User: A glutamine on a helix of this DUF305 domain-containing protein from Pseudomonadota lies between both helices of a minibinder. What holds the pair together?

Target: MTKPWRPKTHLIGPGLLLLVAAVASGPAPAHEGHHHAAAKAAASVAESGFLAENEAAMTKMMDAMSVPPSGDLDRDFVAMMAPHHGGAIDMAVIYLHHGHNEQLKRLAQEIIVTQQQEIAAMQLALGEPPPPSSAAPTQPSPAAR

Starting binder: MDREEKKRRFIKSAAEQAEDLIDNLENYGPDDDDEAFTPEEKIDQLERFVEHFLRLYRILFGR

A model of the two together, with the target as the first chain:
């Protein structure tokens, strides 16, 4: 018995909804704190570093997802979903370097770990060798010193 | 790749990922090492790792 595969709300929800709607697509709250420009400017400097790293991760993900069709739907799924997972991992790592909320830090670490496991599982499902594991990039950049 | 080789590679990959998880839990970040996860939180993340591994194993191999 084939399961109905048409409820698109489940396919759209996990990766795309979380990221784009909440933070990146929202305009800066320009109508808030009209008289506190100096404090807002300081907050936006810290926030702009985080957003710039996220944008770089998004660009890398979209480039990796831009693959020509292989003629095999199963291979095409993995070819796009694996780098999509890679982008989620990258953004979670970026959050660990910038974030302050302890529950979100724990969730970010779980995202990194579980989505790395899922990438390996997807490759094996195709009969491909899984990629070698790489440590989540929590080490500081050499330039930070 | 046959079923037994897939199992061996999946287990090997999970062992490597577990080592990376342990390293990350110990070396969380450059500026916030004082805010590292507590031992209890580290154990919780390892338990979730194993639970997710077993779930994925069942999906791949029918158990």
């Amino acid at each position: 018995m084939t399961k109905p595969w048409r409820p698109k709300t489940h396919l759209i929800g996990p990766g795309l909804l979380l990221l784009v709607a909440a933070v990146a697509s929202g305009p800066a709250p320009a109508h808030e704190g009209h008289h506190h420009a100096a404090a807002k400017a300081a907050a936006s400097v810290a926030e702009s570093g985080f957003l710039a790293e996220n944008e770089a991760a998004m660009t890398k993900m979209m480039d990796a997802m831009s693959v020509p069709p292989s003629g095999d739907l199963d291979r095409d799924f993995v070819a796009m979903m694996a780098p999509h997972h890679g982008g989620a991992i990258d953004m979670a790592v970026i959050y660990l370097h910038h974030g302050h909320n302890e529950q979100l830090k724990r969730l970010a670490q779980e995202i990194i770990v579980t989505q790395q496991q899922e990438i390996a599982a997807m490759q094996l499902a195709l009969g491909e060798p899984p990629p070698p594991s790489s440590a989540a990039p929590t080490q500081p950049s050499p330039a930070a010193r | 790749m046959d079923r037994e080789e897939k199992k061996r590679r999946f287990i090997k990959s999970a062992a490597e990922q577990a080592e990376d998880l342990i390293d990350n839990l110990e070396n969380y970040g450059p500026d916030d090492d004082d805010e590292a996860f507590t031992p209890e939180e580290k154990i919780d993340q390892l338990e979730r790792f194993v639970e997710h591994f077993l779930r994925l194993y069942r999906i791949l191999f029918g158990r």

Expert: That is the target's Gln117, contacted by the binder's Gln17, Phe49, His52 and Leu56. Nearby, the binder's Phe10 rests on the target's Ala121 and Leu124, while Glu41 and Arg48 form salt bridges with the target's Arg106 and Glu110. Every structure and binding effect here is computed, not measured.

User: What does leucine in place of the binder's Pro30 do?

Expert: It is predicted to be neutral. This loop proline only grazes the target's Pro140, and leucine finds no lasting partner. The binder shifts, but the starting design stays.

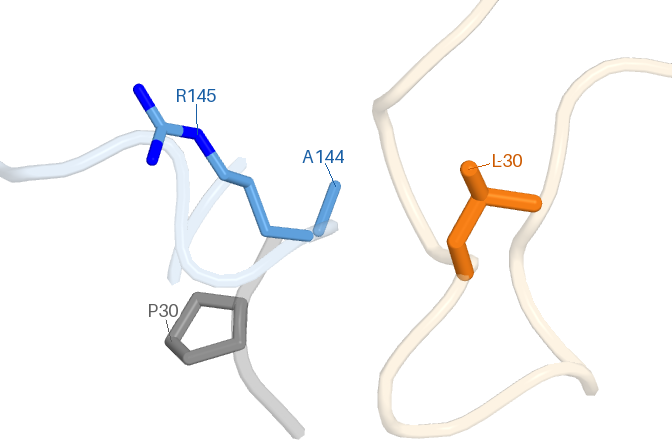
Leucine in place of Pro30 near target Ala144 and Arg145, with the old binder overlaid on the new pose (old side chain gray, new orange, target blue). These views use one predicted model apiece and draw its polar contacts as dashes; the discussion ignores those that don't recur across predictions.

User: And tyrosine in place of Asp20, with threonine in place of Leu56?

Expert: The mutant ranks lower, with no reliable pose. Asp20 hydrogen-bonds to the target's Ser133 loop, and Leu56 covers target Gln117, Glu118 and Ala121. Crowding by the ring or lost nonpolar surface could be responsible.

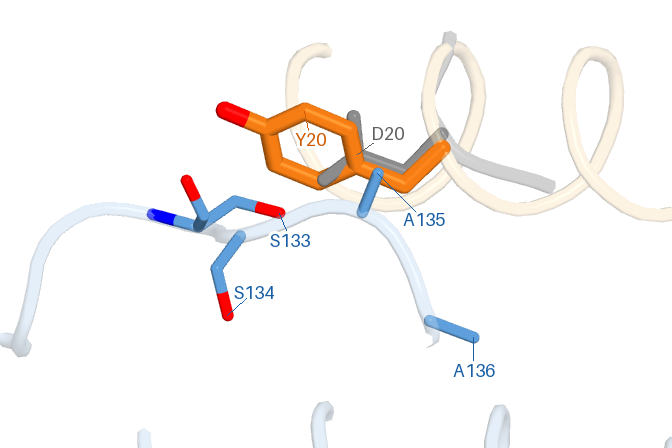
Tyrosine in place of Asp20, overlaid on the earlier pose beside target Ser133 to Ala136.

User: Leucine in place of Tyr28?

Expert: The prediction is essentially unchanged. The binder repositions, and this loop residue trades the target's Leu96 for His97, suggesting the ring is dispensable.

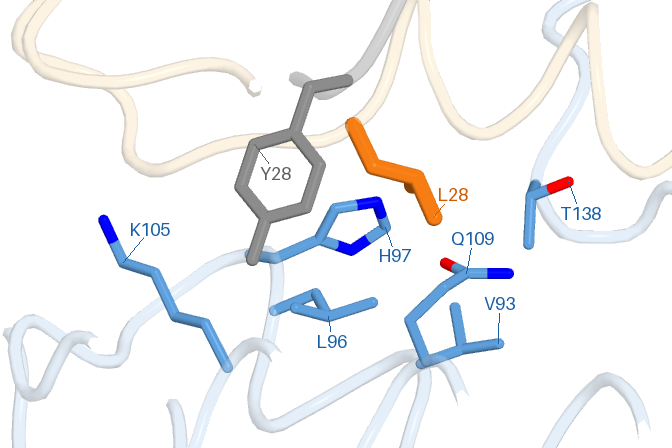
Leucine in place of Tyr28, near target Leu96 and His97.

User: Proline in place of Asp33, plus alanine in place of Ile43?

Expert: This is a predicted gain and becomes the best design so far. Neither position holds the target steadily, before or after, so contacts do not explain it. The pose moves, perhaps because proline stiffens the loop or alanine alters the second helix's packing.

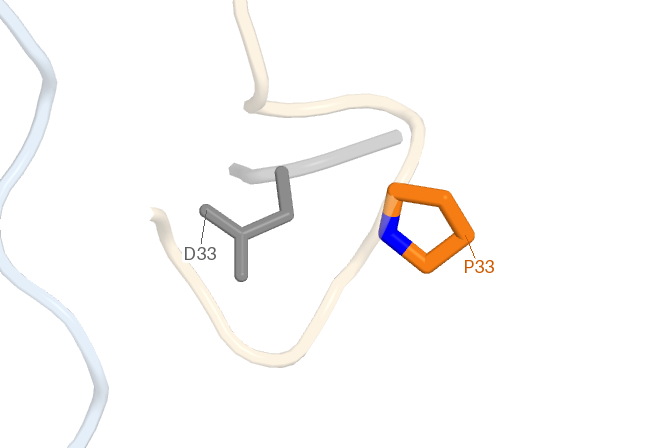
Proline in place of Asp33, with no target residue close enough to show.

User: Building on that, threonine in place of His52?

Expert: It ranks about level and is not kept. Threonine still touches the target's Thr114 and Gln117 but lacks histidine's hydrogen bond to Glu118. A new backbone hydrogen bond from binder Phe53 to Gln117 may compensate.

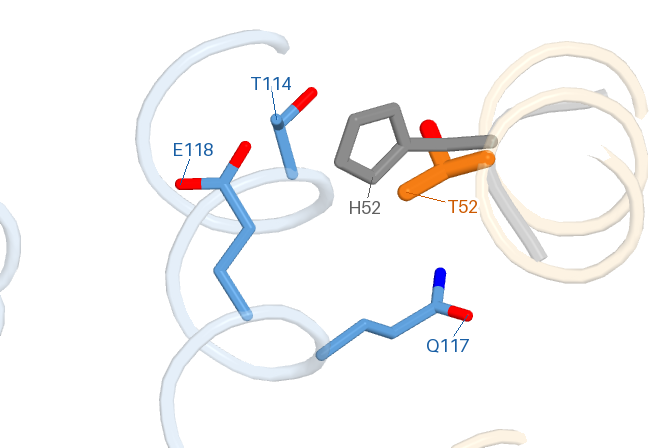
Threonine in place of His52, beside target Thr114, Gln117 and Glu118.

User: Serine in place of Asp20, aspartate in place of Gln45 and methionine in place of Phe49?

Expert: Together they are predicted to be deleterious. Serine lets go of the target's Ser133 loop, and aspartate loses glutamine's hydrogen bonds to target Gln109 and Thr138. Methionine keeps phenylalanine's partners. Shorter polar side chains may fail to reach, but the three effects cannot be separated.

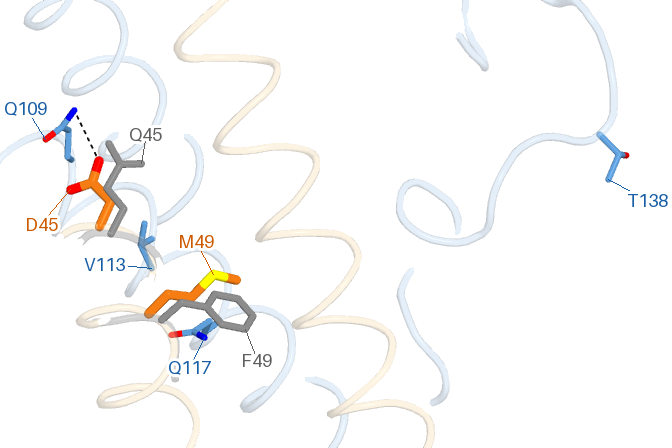
Methionine in place of Phe49 and aspartate in place of Gln45, with target Gln109, Val113, Gln117 and Thr138.

User: Methionine in place of Leu21, with alanine in place of Glu35?

Expert: There is no predicted gain or loss. Leucine's packing on the target's Thr138 gives way to a light touch on Val113, while loop position 35 is marginal either way.

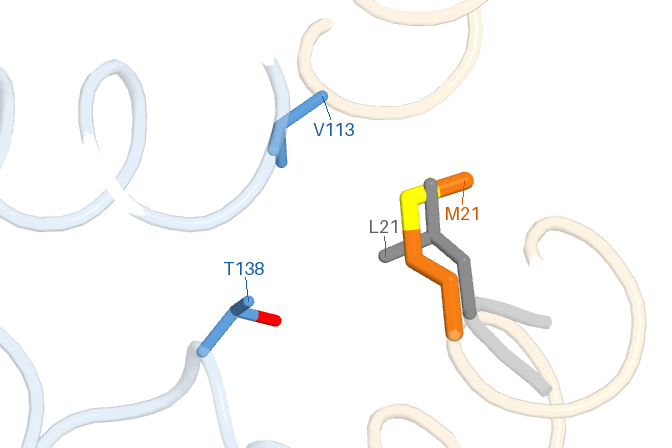
Methionine in place of Leu21, near target Val113 and Thr138.

User: Alanine in place of Ser13 and glutamine in place of Pro30?

Expert: The pair comes out behind in the prediction. Alanine keeps serine's contact with the target's Pro130, but glutamine loses proline's packing on Pro140, and the binder shifts. Leucine was tolerated at 30 in the starting design, so losing proline is an uncertain explanation.

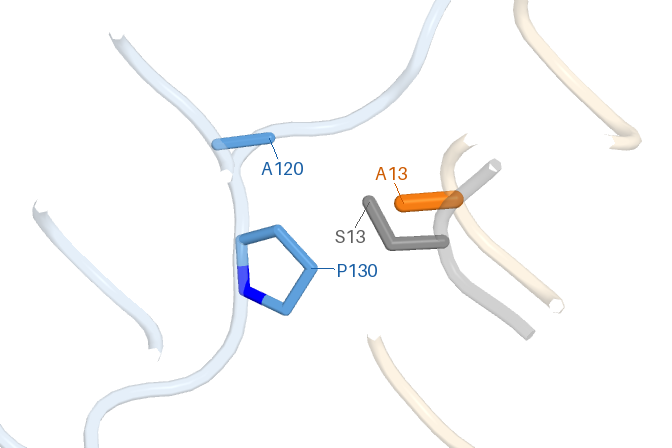
Alanine in place of Ser13, near target Ala120 and Pro130.

User: Leucine in place of Lys6, with isoleucine in place of Phe10?

Expert: That brings a large predicted loss. Leucine cannot make lysine's hydrogen bond to the backbone of target Ala125. Isoleucine retains the target's Leu124 but misses Ala121, which the ring covers. Either could weaken the first helix's hold.

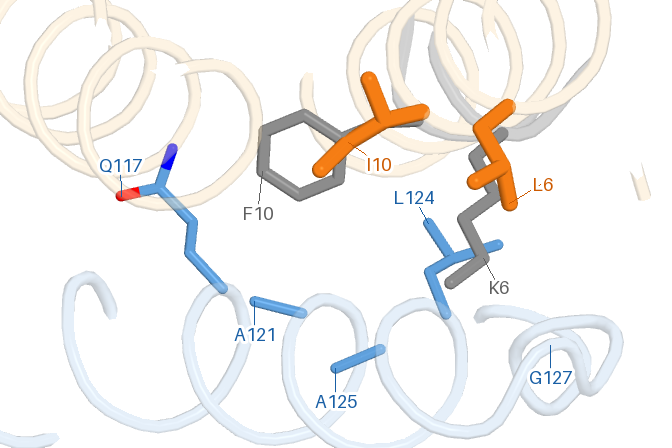
Isoleucine in place of Phe10 and leucine in place of Lys6, near target Ala121, Leu124 and Ala125.

User: Histidine in place of Phe10, alone?

Expert: It ranks far lower, and no dependable pose emerges. The target's Ala121 and Leu124 form a nonpolar patch, which probably suits phenylalanine better than a smaller, polar ring.

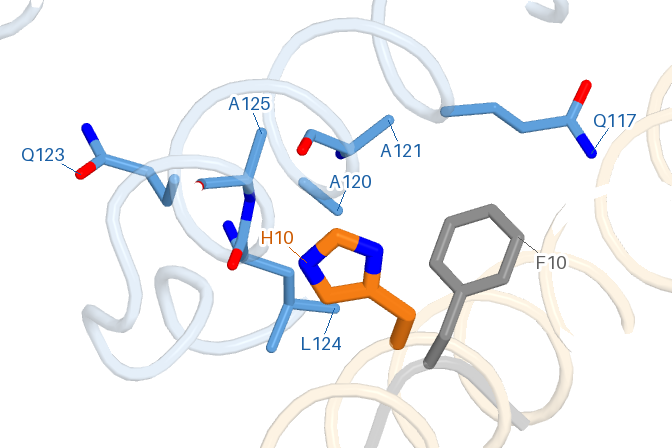
Histidine in place of Phe10, overlaid on the earlier pose near target Ala121 and Leu124.

User: Lysine in place of Gln17, lysine in place of Glu41 and arginine in place of Leu56?

Expert: They are predicted to be strongly deleterious, leaving the pose uncertain. Gln17 hydrogen-bonds to the backbone of target Gln116, Glu41 pairs with Arg106, and Leu56 lies against Gln117 and Glu118. Positive charge might be repelled by Arg106 or be costly to bury at the other positions.

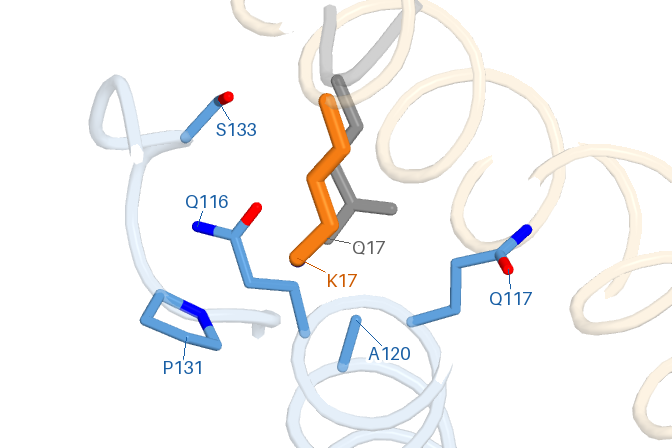
Lysine in place of Gln17, overlaid on the earlier pose near target Gln116 and Gln117.

User: Asparagine in place of Asp20, glutamate in place of Asp44 and valine in place of Arg48?

Expert: This mutant ranks higher and is now the best design so far. Asparagine preserves the hydrogen bond to the target's Ser133, valine packs against Glu110 as arginine does here, and position 44 stays unengaged. Binder Leu56 and Leu60 gain contact with target Ala121 and Ala125, suggesting better seating, though no single replacement can claim it.

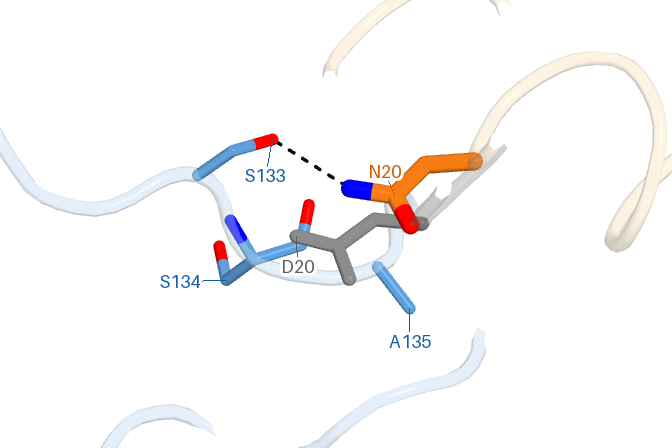
Asparagine in place of Asp20, beside target Ser133, Ser134 and Ala135.

User: Tryptophan in place of Phe37, with phenylalanine in place of Leu56?

Expert: The mutant falls far behind in the prediction. Tryptophan adds the target's Leu96, Lys105 and Glu102 to the existing Gln109 contact, and position 56 keeps its partners. Yet binder His52 loses target Gln117 and Glu118, so the extra bulk may disturb the second helix's fit.

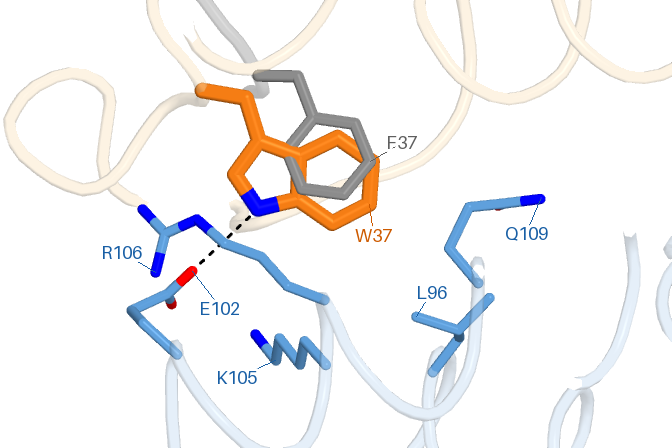
Tryptophan in place of Phe37, among target Leu96, Glu102, Lys105, Arg106 and Gln109.

User: Glutamine in place of Glu41?

Expert: It is predicted to be beneficial and is carried forward. Position 41 gives up its salt bridge to the target's Arg106, but binder Glu44 takes it over. Removing a negative charge near target Glu102 may also ease repulsion.

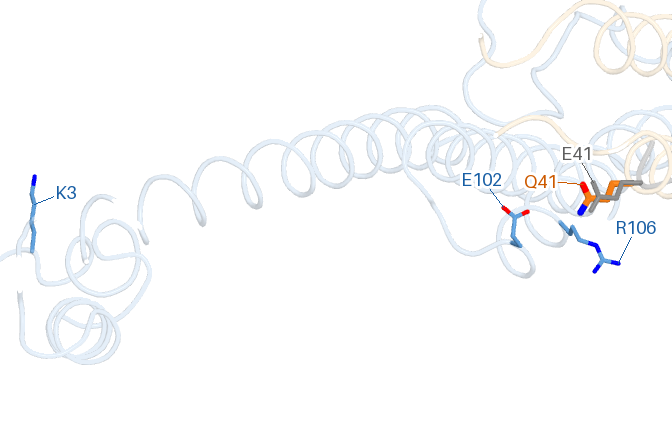
Glutamine in place of Glu41, near target Glu102 and Arg106.

User: Histidine in place of Lys6?

Expert: The predicted loss is large. Both residues merely brush the target around Leu124, so these contacts explain little. Lysine's reach and charge may suit the backbone carbonyls at that helix end, which would fit the loss in the leucine mutant too.

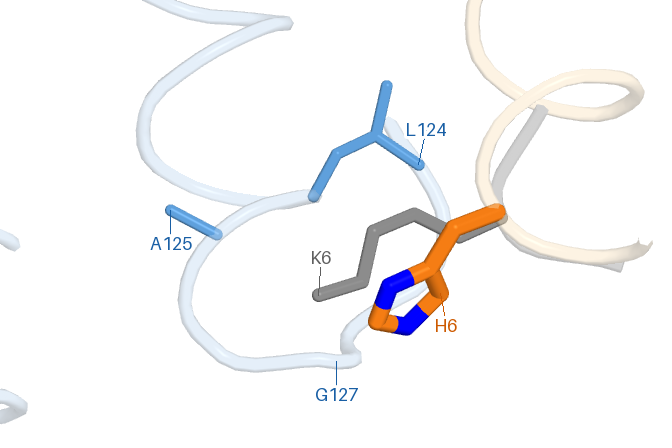
Histidine in place of Lys6, near target Leu124, Ala125 and Gly127.

User: Glycine in place of Tyr28?

Expert: It is neutral in the prediction and is not kept. A backbone hydrogen bond to the target's Gln139 fades to slight contact. As with leucine, the ring seems to matter little.

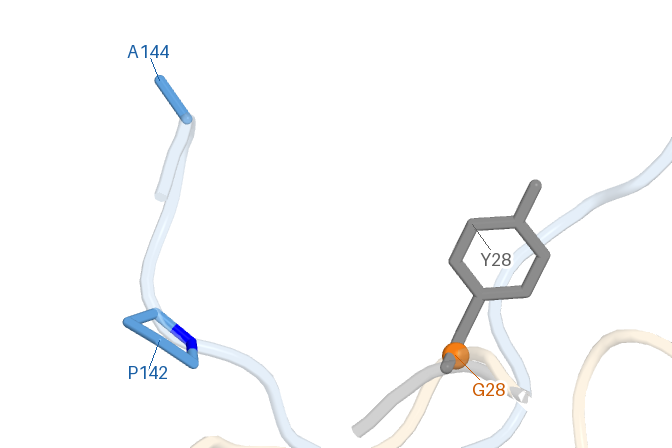
Glycine in place of Tyr28, near target Pro142 and Ala144.

User: Leucine in place of Phe49?

Expert: It ranks much lower. Leucine keeps the target's Val113 and the backbone hydrogen bond to Gln117, but no longer packs against that glutamine. The pose shifts and the first helix loses contacts, suggesting the broad ring helps seat both helices.

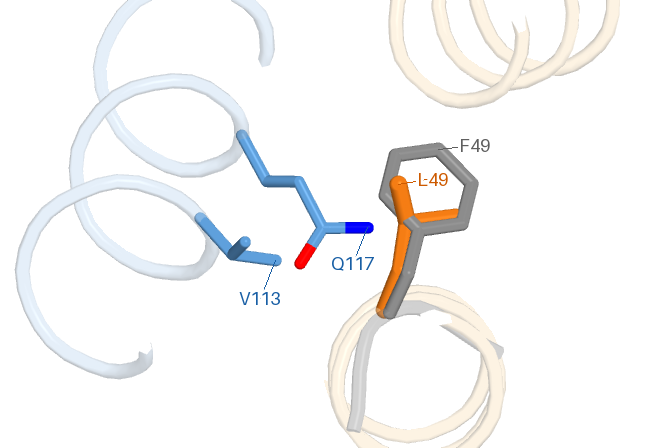
Leucine in place of Phe49 beside target Val113 and Gln117, with the old binder overlaid on the new pose.

User: And threonine in place of His52 on the current design?

Expert: This time it comes out ahead in the prediction and is kept. Again the hydrogen bond to target Glu118 goes, and binder Phe53 gains its backbone bond to Gln117. Now binder Gln17 and Gln41 also settle against target Gln116 and Arg106, so the benefit apparently depends on the intervening replacements.

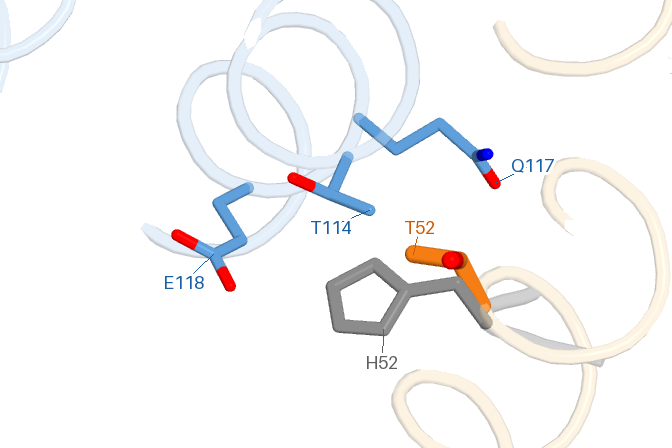
Threonine in place of His52 in the later design, beside target Thr114, Gln117 and Glu118.

User: Which design is best overall?

Expert: That last mutant, which ranks far above the start and has a confidently predicted interface. Its replacements are Asn20, Pro33, Gln41, Ala43, Glu44, Val48 and Thr52.

Final binder: MDREEKKRRFIKSAAEQAENLIDNLENYGPDDPDEAFTPEQKAEQLEVFVETFLRLYRILFGR

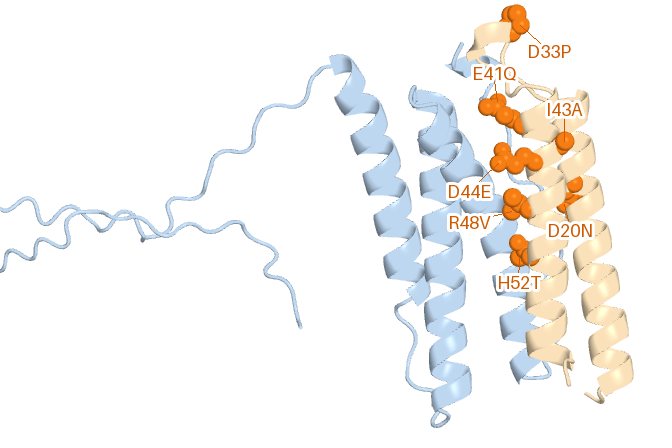
The final complex, with the target pale blue, the binder pale orange and changed side chains as orange spheres.

User: So what does this target want from a binder?

Expert: The predictions favor phenylalanine at binder position 10, over the target's Ala121 and Leu124, and at 49, over Val113 and Gln117, with lysine at 6 near the target helix's end. Gln17 and Leu56 flank the target's Gln117, and every mutant altering them ranks lower, though always with other replacements.

At the binder's polar edge, the predictions favor asparagine or aspartate at 20 to reach target Ser133, and neutral glutamine at 41, with Glu44 pairing with target Arg106. Threonine suits 52 in that setting, while 28 is tolerant.

They disfavor smaller or more polar substitutes for the two phenylalanines, losing Lys6 and, less certainly, added bulk or positive charge along the binder's contact face.